# Minibinder variants against 7-cyano-7-deazaguanine synthase

The starting design is an 87-residue minibinder that lays two helices, joined by a loop, against 7-cyano-7-deazaguanine synthase from Wolinella succinogenes.

Target sequence: MTSLTPSALSSSHALVVFSGGQDSTTCLGWAIKHFKSVEAITFDYGQRHRIEIEQSRLIAQKLGIKQFILEFDLFSKLGDSALLETSSDLKASPHRTKPHLPASFVPNRNALFFTLAHAYAQREGLTHIITGISEADYSGYPDCREEFITHLERTLNLGSDSSILFAYPLLHRNKAQTFALAKECGVLDLVLEESHTCYNGDRSHRYEWGYGCKECPACGLREKGWREYQASL

Starting binder sequence: NKKIRKLQKKLRKLQKKLRKLREALWRAWKAMFEILFGPPEDFEGETEEEKEAELVKLDARAAKLDGKIAKVRAKIFKVRQKLAAAQ

Backbone model:
Amino acid sequence: MTSLTPSALSSSHALVVFSGGQDSTTCLGWAIKHFKSVEAITFDYGQRHRIEIEQSRLIAQKLGIKQFILEFDLFSKLGDSALLETSSDLKASPHRTKPHLPASFVPNRNALFFTLAHAYAQREGLTHIITGISEADYSGYPDCREEFITHLERTLNLGSDSSILFAYPLLHRNKAQTFALAKECGVLDLVLEESHTCYNGDRSHRYEWGYGCKECPACGLREKGWREYQASL
Amino acid sequence: NKKIRKLQKKLRKLQKKLRKLREALWRAWKAMFEILFGPPEDFEGETEEEKEAELVKLDARAAKLDGKIAKVRAKIFKVRQKLAAAQ
């Protein structure tokens, strides 16, 4: 696209919402390329596959990025998400009270994450929050939509008398384009070797696209994206 | 108290100005973001040189708005101090 990096980015301080997955690792590399400084915030809320948090620590360490891991147990008290439940039938079922949404939907999970990230950024004097949300792949999650995040951004700034700005560089990128961006930002090898996608937590099997079980939907999407990326070279 | 009411009116005017400046900054940032990372079809018919020229304009506008916001925030702080002392 353009080769120009505006001073609005290169003089600014970014906080990346960073989970240790492919998308957030790509965002971390993108932020390093464009911003004056980069920090990461990682949420540990008791998710089923904690290997992603372990990989997030390794990635942040290898990149020399300050990482703040925020632990909390709020979702277990709400009691409704398949992400916190062990029943396998919840993954295939409609949401209990909103049947057009998947059973794995956690109400306003991103609203909570972005609110906490915004508070942390304000405390630390950071000016931008980077998130890996995307509309290019269907997710069924209302809190991953651009309209949602822009209203939340404005609401949080009103409530805190601040001007922190959100950026979501993956919004219109599919998985293949996300691999391409990772290459452009110098983090493709890190994404392949260290980022984690597999829903089953499998780090024992390595493929051209990374580690995984090759059986879960997340592995399937990543593999398809990798093949498409390779075809585009 | 007439002094308090005058300070409260000034505070409301400054807060309204701050809100308008933050909205303008938000629009400038989002316009820059769309040029840099938005769908290519939104910019059909524009050259790379035209996109770069627009980015330069928006970047300069954002910097100017940041400066204005900082000045208005300083004025709000001073008015709030005067209100606290009068109450």
């Amino acid at each position: 696209m353009t080769s120009l990096t505006p001073s609005a980015l290169s003089s600014s301080h970014a906080l990346v919402v960073f989970s240790g997955g492919q998308d957030s690792t790509t965002c971390l590399g993108w932020a390093i390329k464009h911003f004056k400084s980069v920090e990461a915030i990682t949420f540990d809320y008791g998710q089923r596959h904690r290997i992603e948090i372990e990989q997030s620590r390794l990635i942040a360490q290898k990149l020399g990025i300050k990482q703040f891991i925020l632990e909390f147990d709020l979702f277990s008290k709400l009691g409704d998400s398949a992400l916190l439940e062990t029943s396998s039938d919840l993954k295939a079922s409609p949401h209990r009270t909103k049947p057009h949404l998947p059973a794995s939907f956690v109400p306003n999970r991103n609203a909570l994450f972005f609110t906490l990230a915004h508070a942390y950024a304000q405390r630390e004097g950071l000016t931008h929050i980077i998130t890996g949300i995307s509309e290019a792949d269907y997710s069924g999650y209302p809190d991953c939509r651009e309209e949602f995040i822009t209203h939340l951004e404005r609401t949080l700034n009103l409530g805190s008398d601040s001007s922190i700005l959100f950026a979501y560089p993956l919004l219109h990128r599919n998985k293949a384009q996300t691999f391409a961006l990772a290459k452009e930002c110098g983090v493709l090898d890190l994404v392949l070797e260290e980022s984690h996608t597999c829903y089953n937590g499998d780090r024992s099997h390595r493929y051209e696209w990374g580690y995984g079980c090759k059986e879960c939907p997340a592995c399937g999407l990543r593999e398809k994206g990798w093949r498409e990326y390779q075809a585009s070279l | 108290n007439k002094k308090i009411r005058k300070l409260q009116k000034k505070l409301r005017k400054l807060q309204k100005k701050l809100r308008k400046l933050r909205e303008a900054l938000w629009r400038a940032w989002k316009a820059m973001f769309e040029i840099l990372f938005g769908p290519p079809e939104d910019f059909e018919g524009e050259t790379e040189e035209e996109k770069e020229a627009e980015l330069v304009k928006l970047d300069a506008r954002a910097a100017k708005l940041d400066g204005k916001i900082a000045k208005v925030r300083a004025k709000i702080f001073k008015v709030r101090q005067k209100l606290a002392a009068a109450q």

Helix 1 supplies most contacts. Binder W29, F33 and F37 cover a largely nonpolar surface that includes target L9, W30, L165 and A167, while binder R22 and E23 form salt bridges with target D161 and R154. Binder M32 and L36, with D59 from helix 2, gather around target P6 near the N-terminus.

All structures and effects here are computational, with each outcome decided by a prediction and none by an assay. Each candidate is built on the current lead, the best design up to that point. Residues belong to the binder unless marked as the target's.

1. R73T replaces a helix 2 arginine that hydrogen bonds to target S163 and the backbone of target D161. The variant is predicted to bind less strongly than the starting design, which remains the current lead. It cannot be placed on the target with confidence, but threonine is plausibly too short to make those bonds.

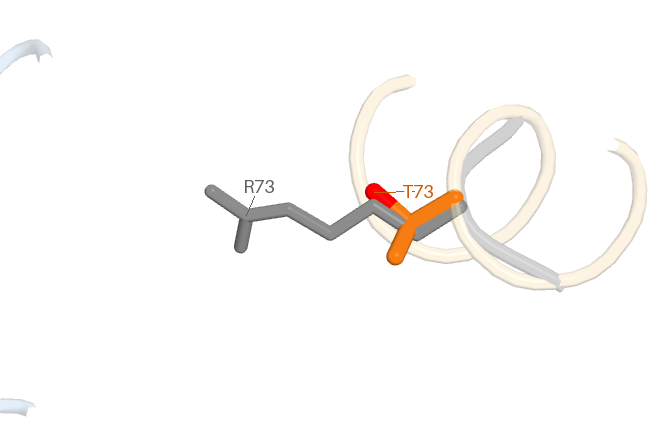
R73T with the old binder laid onto the new pose, old side chain gray and new orange; target residues, blue in close-ups, are too distant to be drawn here. In every panel, a dashed line is a polar contact in that particular model; the discussion ignores those that don't recur across predictions.

2. L25H changes a helix 1 leucine that only grazes target S163. Should the binder carry L25H, its affinity is expected to rise, and this candidate becomes the current lead. H25 just brushes target L165, while W29 gains contact with target A167. The benefit may be indirect, since the histidine's own contact explains little.

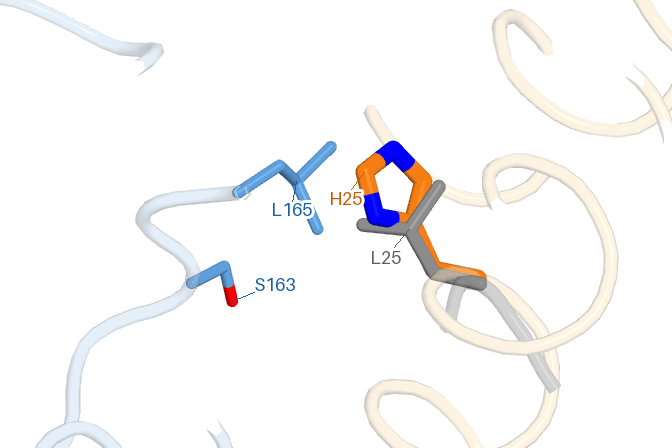
L25H beside target S163 and L165.

3. R22L removes a helix 1 arginine that lies against target D161 and S162, with a salt bridge to the former and hydrogen bonds to its backbone and to target S163. Predicted affinity shows a slight improvement over the current lead, so R22L is carried forward. L22 rests on target S163, and M32 gains packing against target P6. Nonpolar contact apparently makes up for the lost polar bonds.

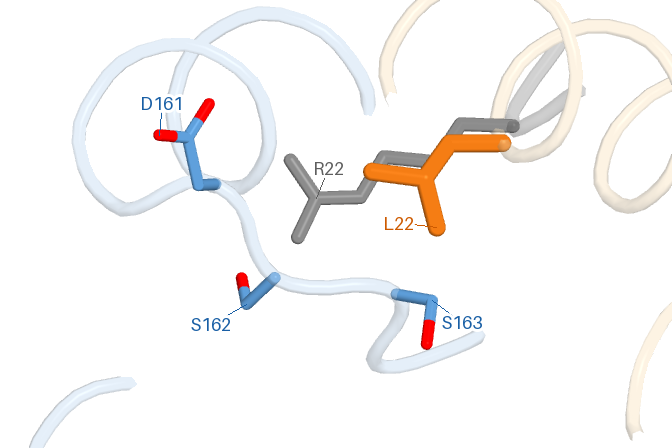
R22L with target D161, S162 and S163.

4. H25V+F37W+D59L alters both helices. H25 lightly touches target L165, F37 contacts target M1, W30 and P169, and D59 sits on target P6 and S7, hydrogen bonding to target S7 and A8. The modelled interaction suffers badly, and no reliable pose emerges. Leucine cannot supply the aspartate's hydrogen bonds, which is one possible cause, but no substitution is isolated.

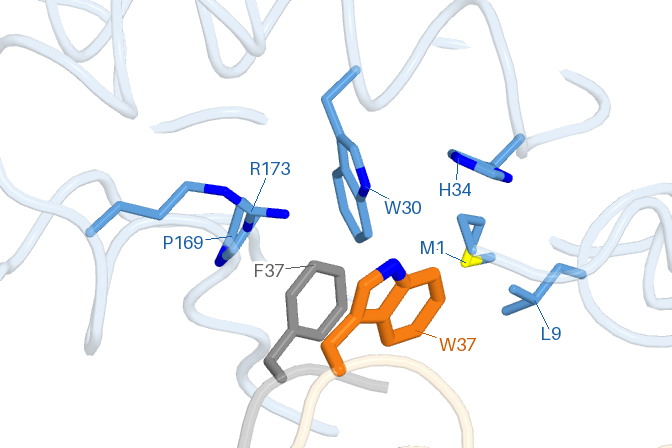
F37W among target M1, L9, W30, H34, P169 and R173.

5. M32V shortens a helix 1 side chain that lies across target P6 and A8. Assessed for binding, the variant is predicted to be weaker than the current lead. V32 scarcely reaches target P6, and L55 loses its contact with that proline. A short, branched residue probably cannot fill the space that methionine does.

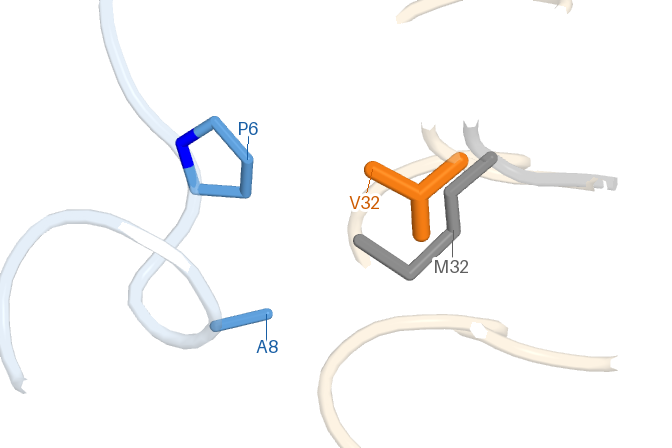
M32V next to target P6 and A8.

6. E23F+K51L+A62V replaces a helix 1 glutamate paired with target R154, and two helix 2 residues that have no consistent target contact. With these substitutions, predicted affinity rises sharply, and the candidate becomes the current lead. F23 lies against target R154, V62 reaches target A8, and L51 stays unengaged. L18 also meets target D161, and H25 hydrogen bonds to target S163. An aromatic ring against arginine and a larger nonpolar group beside alanine could both help, though the credit cannot be divided.

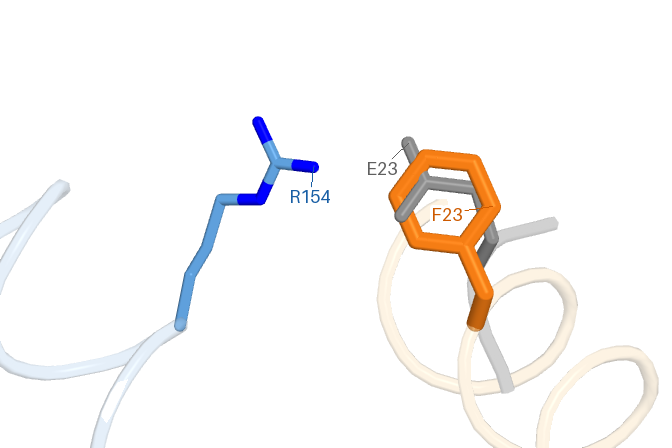
E23F beside target R154.

7. W29G strips from helix 1 a tryptophan that contacts target A8, L9, H128 and L165. Computed affinity shows no real departure from the current lead, which is retained. G29 keeps only marginal contact with target L165, but M32, F33 and F37 gain contacts with target A8, W30 and M1, respectively. These neighbours may compensate for the missing ring.

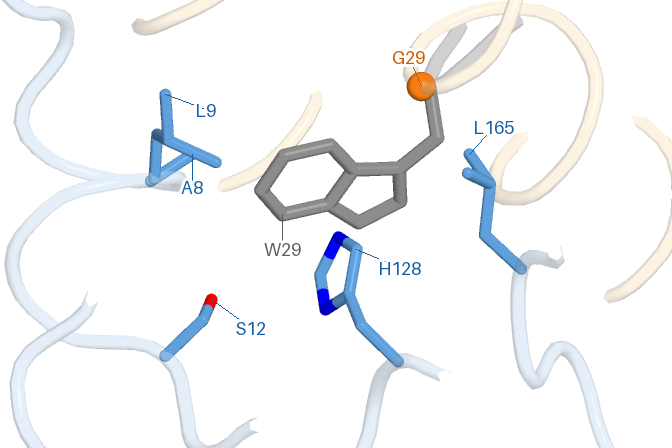
W29G with target A8, L9, S12, H128 and L165.

8. L22N puts a small amide where leucine lies along the target loop of D161, S162 and S163. The predicted interaction suffers. N22 hydrogen bonds to that loop's backbone and still touches target S163, while W29 loses target A8 and F33 loses target L9. The new bonds, which compete with water, probably do not repay the lost nonpolar packing.

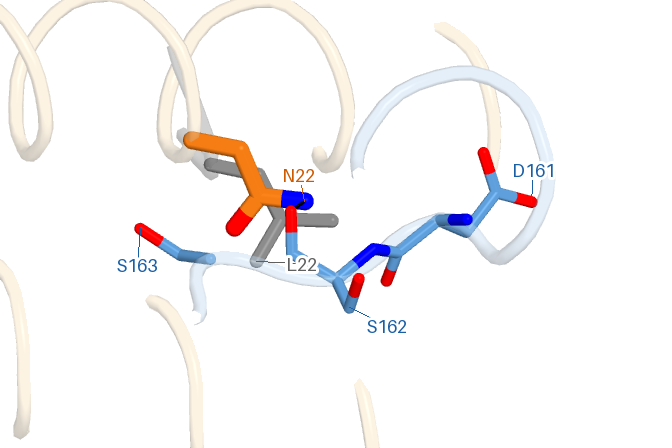
L22N against target D161, S162 and S163.

9. W29R places a charged side chain where tryptophan covers target A8, L9, H128 and L165. The variant is predicted to bind about as strongly as the current lead and is not adopted. R29 retains contact with target L165 and hydrogen bonds to target S163 and the backbone of target T127, while K30 loses its salt bridge with target E153. Gains and losses seem to cancel.

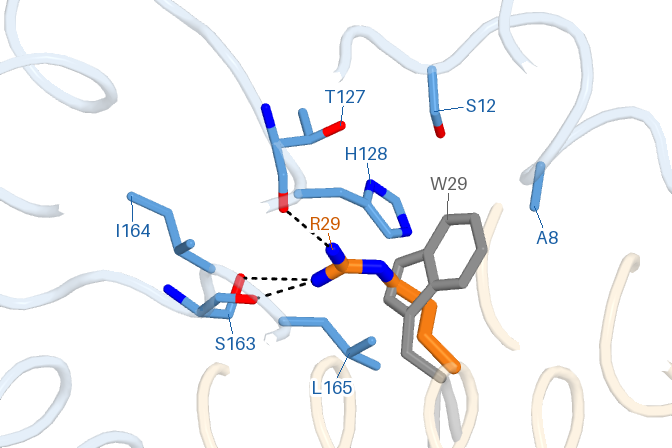
W29R with nearby target residues, including T127, H128, S163 and L165.

10. W26S removes a helix 1 ring that hydrogen bonds to target E153 and rests on target E153, R154 and L165. Should the binder carry it, affinity is expected to hold roughly steady, so the current lead stays. S26 preserves the hydrogen bond. The binder shifts, bringing R19 onto target L158 and giving W29 new hydrogen bonds, which may offset contacts lost at target D161 and S162.

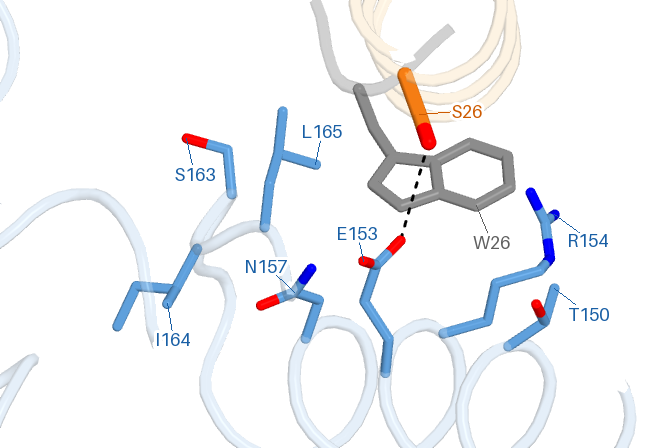
W26S with surrounding target residues, including E153, R154 and L165.

11. W29S+F33Y+F37R changes the aromatic row of helix 1. All three old residues touch target L9; W29 also meets target A8, H128 and L165, F33 target H128 and A167, and F37 target W30 and H34. The affinity prediction is a steep decline from the current lead. S29 hardly engages, Y33 hydrogen bonds to the backbone of target Y168, and R37 pairs with target E146. Making the whole row more polar likely sacrifices hydrophobic contact, and M32 and L36 also leave target P6.

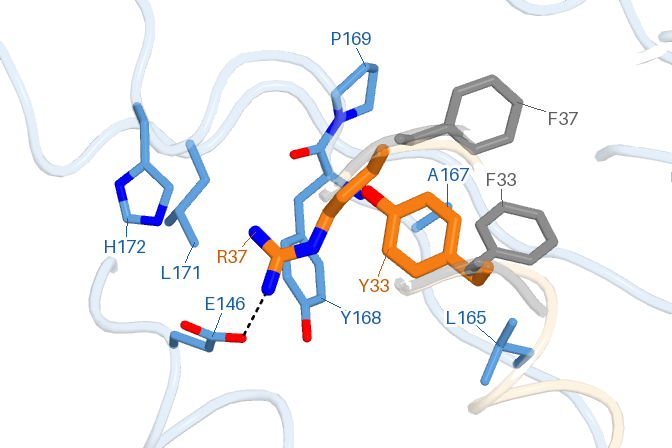
F33Y+F37R with target residues including E146, L165, A167 and Y168.

12. W29M offers a flexible nonpolar chain in place of the ring on target A8, L9, H128 and L165. The computed interaction suffers. Of those partners M29 keeps only target A8, and the salt bridge from K30 to target E153 disappears. The contacts do not explain the result, since glycine touches less and arginine loses the same bridge, yet both are tolerated.

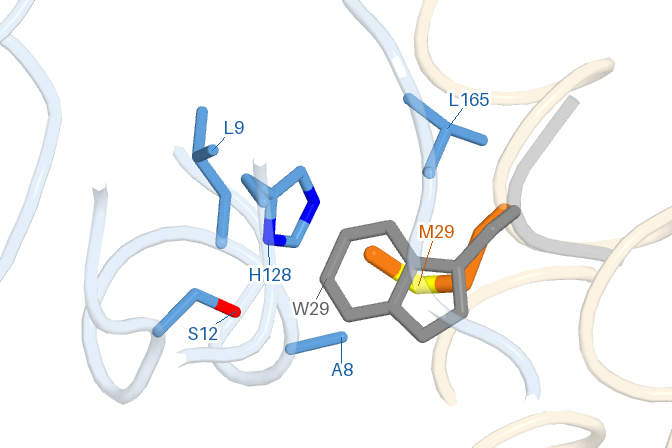
W29M among target A8, L9, S12, H128 and L165.

13. M32E introduces a negative charge where methionine rests on target P6. The variant is predicted to bind far less strongly than the current lead. Its placement is too uncertain for contacts to be read. A likely reason is the cost of drawing a carboxylate out of water to sit against a nonpolar proline ring.

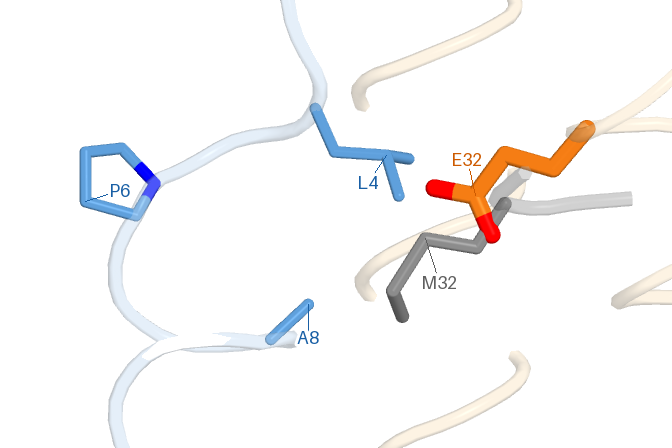
M32E near target L4, P6 and A8.

14. E48D shortens a helix 2 residue that skims target M1, T2 and S3. With this substitution, predicted affinity holds about steady, and the current lead is unchanged. D48 just reaches target T2. The charge is conserved and the contact is peripheral, so little probably depends on side chain length here.

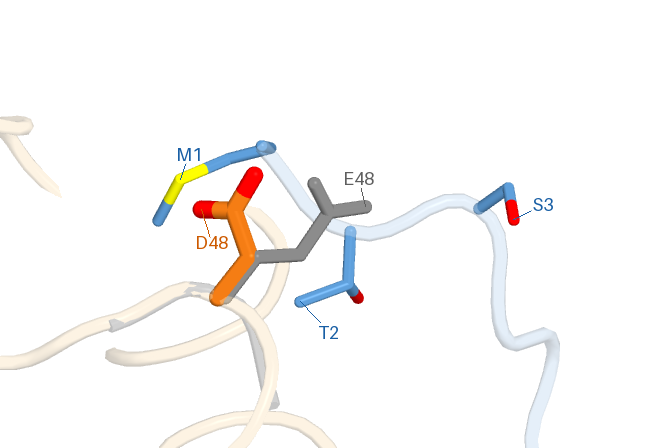
E48D beside target M1, T2 and S3.

15. L22Q+H25Y+F37I spans helix 1. L22 lines target D161 to S163, H25 hydrogen bonds to target S163, and F37 contacts target L9, W30 and H34. Modelled affinity shows little departure from the current lead, which stays. Q22 hydrogen bonds to target S163, Y25 leans on target S163 and L165, and I37 meets target W30 and P169 while its backbone bonds to target R173. Each may be an adequate replacement, or opposing effects may cancel.

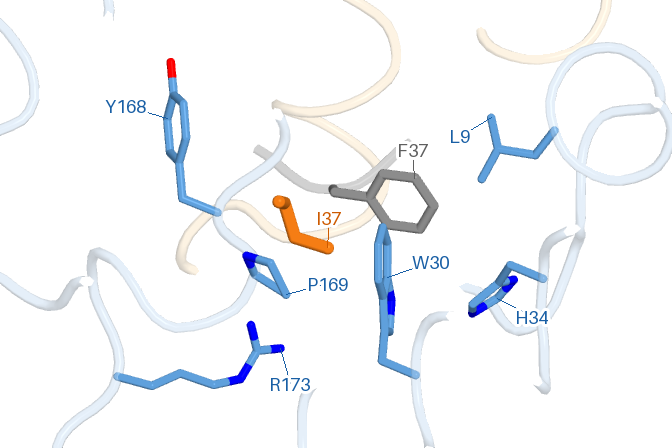
F37I with target L9, W30, H34, Y168, P169 and R173.

16. I35F+L55I+D59V changes a helix 1 residue that grazes target M1, a helix 2 leucine on target L4, and the aspartate that bonds to the backbone of target S7 and A8. The predicted interaction suffers greatly. In a shifted pose, binder F35 has no stable partner, I55 hardly reaches target L4, and V59 touches only target P6. Lost backbone bonds are a plausible cause shared with candidate 4, though D59 is not changed alone in either.

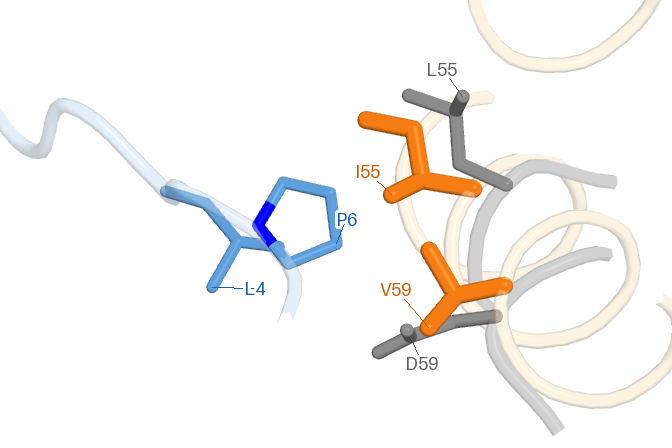
D59V+L55I near target L4 and P6, with the old binder laid onto the new pose.

17. M32Q swaps the methionine on target P6 for a neutral, polar residue of similar length. The variant's computed binding is far weaker than that of the current lead. Q32 makes only glancing contact with target P6 and A8, and H25 loses its hydrogen bond to target S163. Together with valine and glutamate, this suggests that the site needs both reach and nonpolar character.

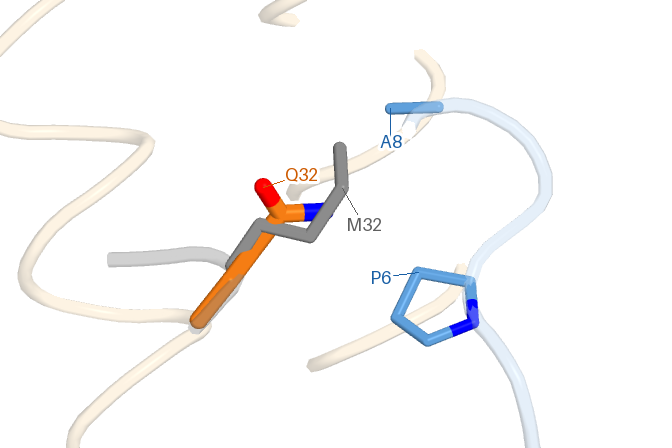
M32Q next to target P6 and A8.

18. L55V trims the helix 2 leucine that sits against target L4. Should the binder carry L55V, its affinity is expected to stay much the same, and the current lead is kept. V55 brushes target P6 as the binder shifts. W29 gains contacts with target H128 and A167, perhaps balancing those that L18 and L22 lose around target D161.

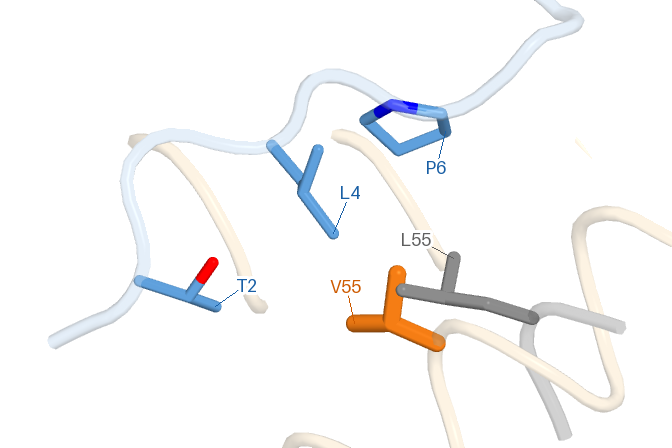
L55V with target T2, L4 and P6.

19. H25Y+G38W+P40F replaces the histidine bonded to target S163 and two loop residues that lightly touch target M1. Predicted affinity shows no clear departure from the current lead, so none is carried forward. Y25 rests on target S163 and L165, W38 skims target H172 and R173, and F40 meets target T2. The loop aromatics probably bury too little surface to add much, although their effects are not isolated.

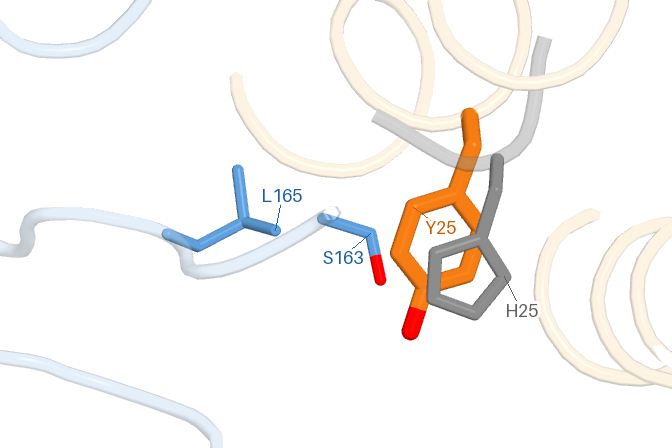
H25Y beside target S163 and L165.

The best design overall is candidate 6, which carries R22L+E23F+L25H+K51L+A62V relative to the start. It is predicted to bind far more strongly than the starting design, and its interface is modelled with moderate confidence.

Final binder sequence: NKKIRKLQKKLRKLQKKLRKLLFAHWRAWKAMFEILFGPPEDFEGETEEELEAELVKLDARVAKLDGKIAKVRAKIFKVRQKLAAAQ

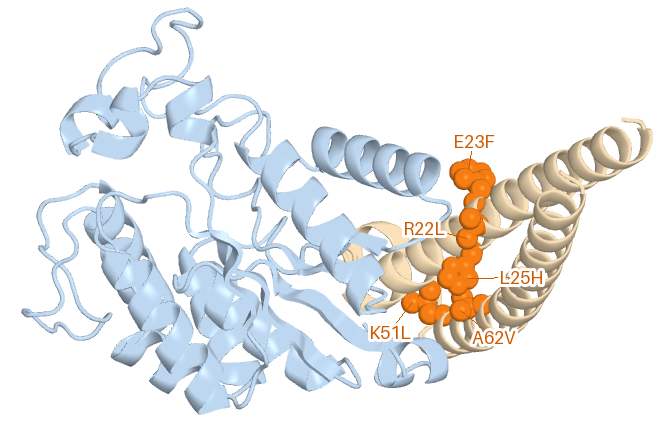
The whole final complex, with the target pale blue, the binder pale orange and side chains that differ from the start as orange spheres.

The predictions favor a binder that covers target P6 with a long, nonpolar side chain at position 32, where methionine outperforms valine and far outperforms glutamate and glutamine. At the target loop from D161 to S163, they favor R73 over threonine, H25 over leucine, and L22 over asparagine and, slightly, arginine. F23 against target R154 and V62 against target A8 are favored as part of a set with L51.

Combined substitutions also suggest keeping D59 for its hydrogen bonds to the target backbone, and hydrophobic residues at 33 and 37 over target L9, A167 and W30. Positions 26, 48 and 55 each accept the smaller residue tried. Position 29 accepts glycine or arginine but not methionine, so its broad contacts do not make tryptophan essential. The main things to avoid are a short or polar residue at 32, asparagine at 22, threonine at 73 and, on less direct evidence, a nonpolar residue at 59 or a more polar row across 29, 33 and 37.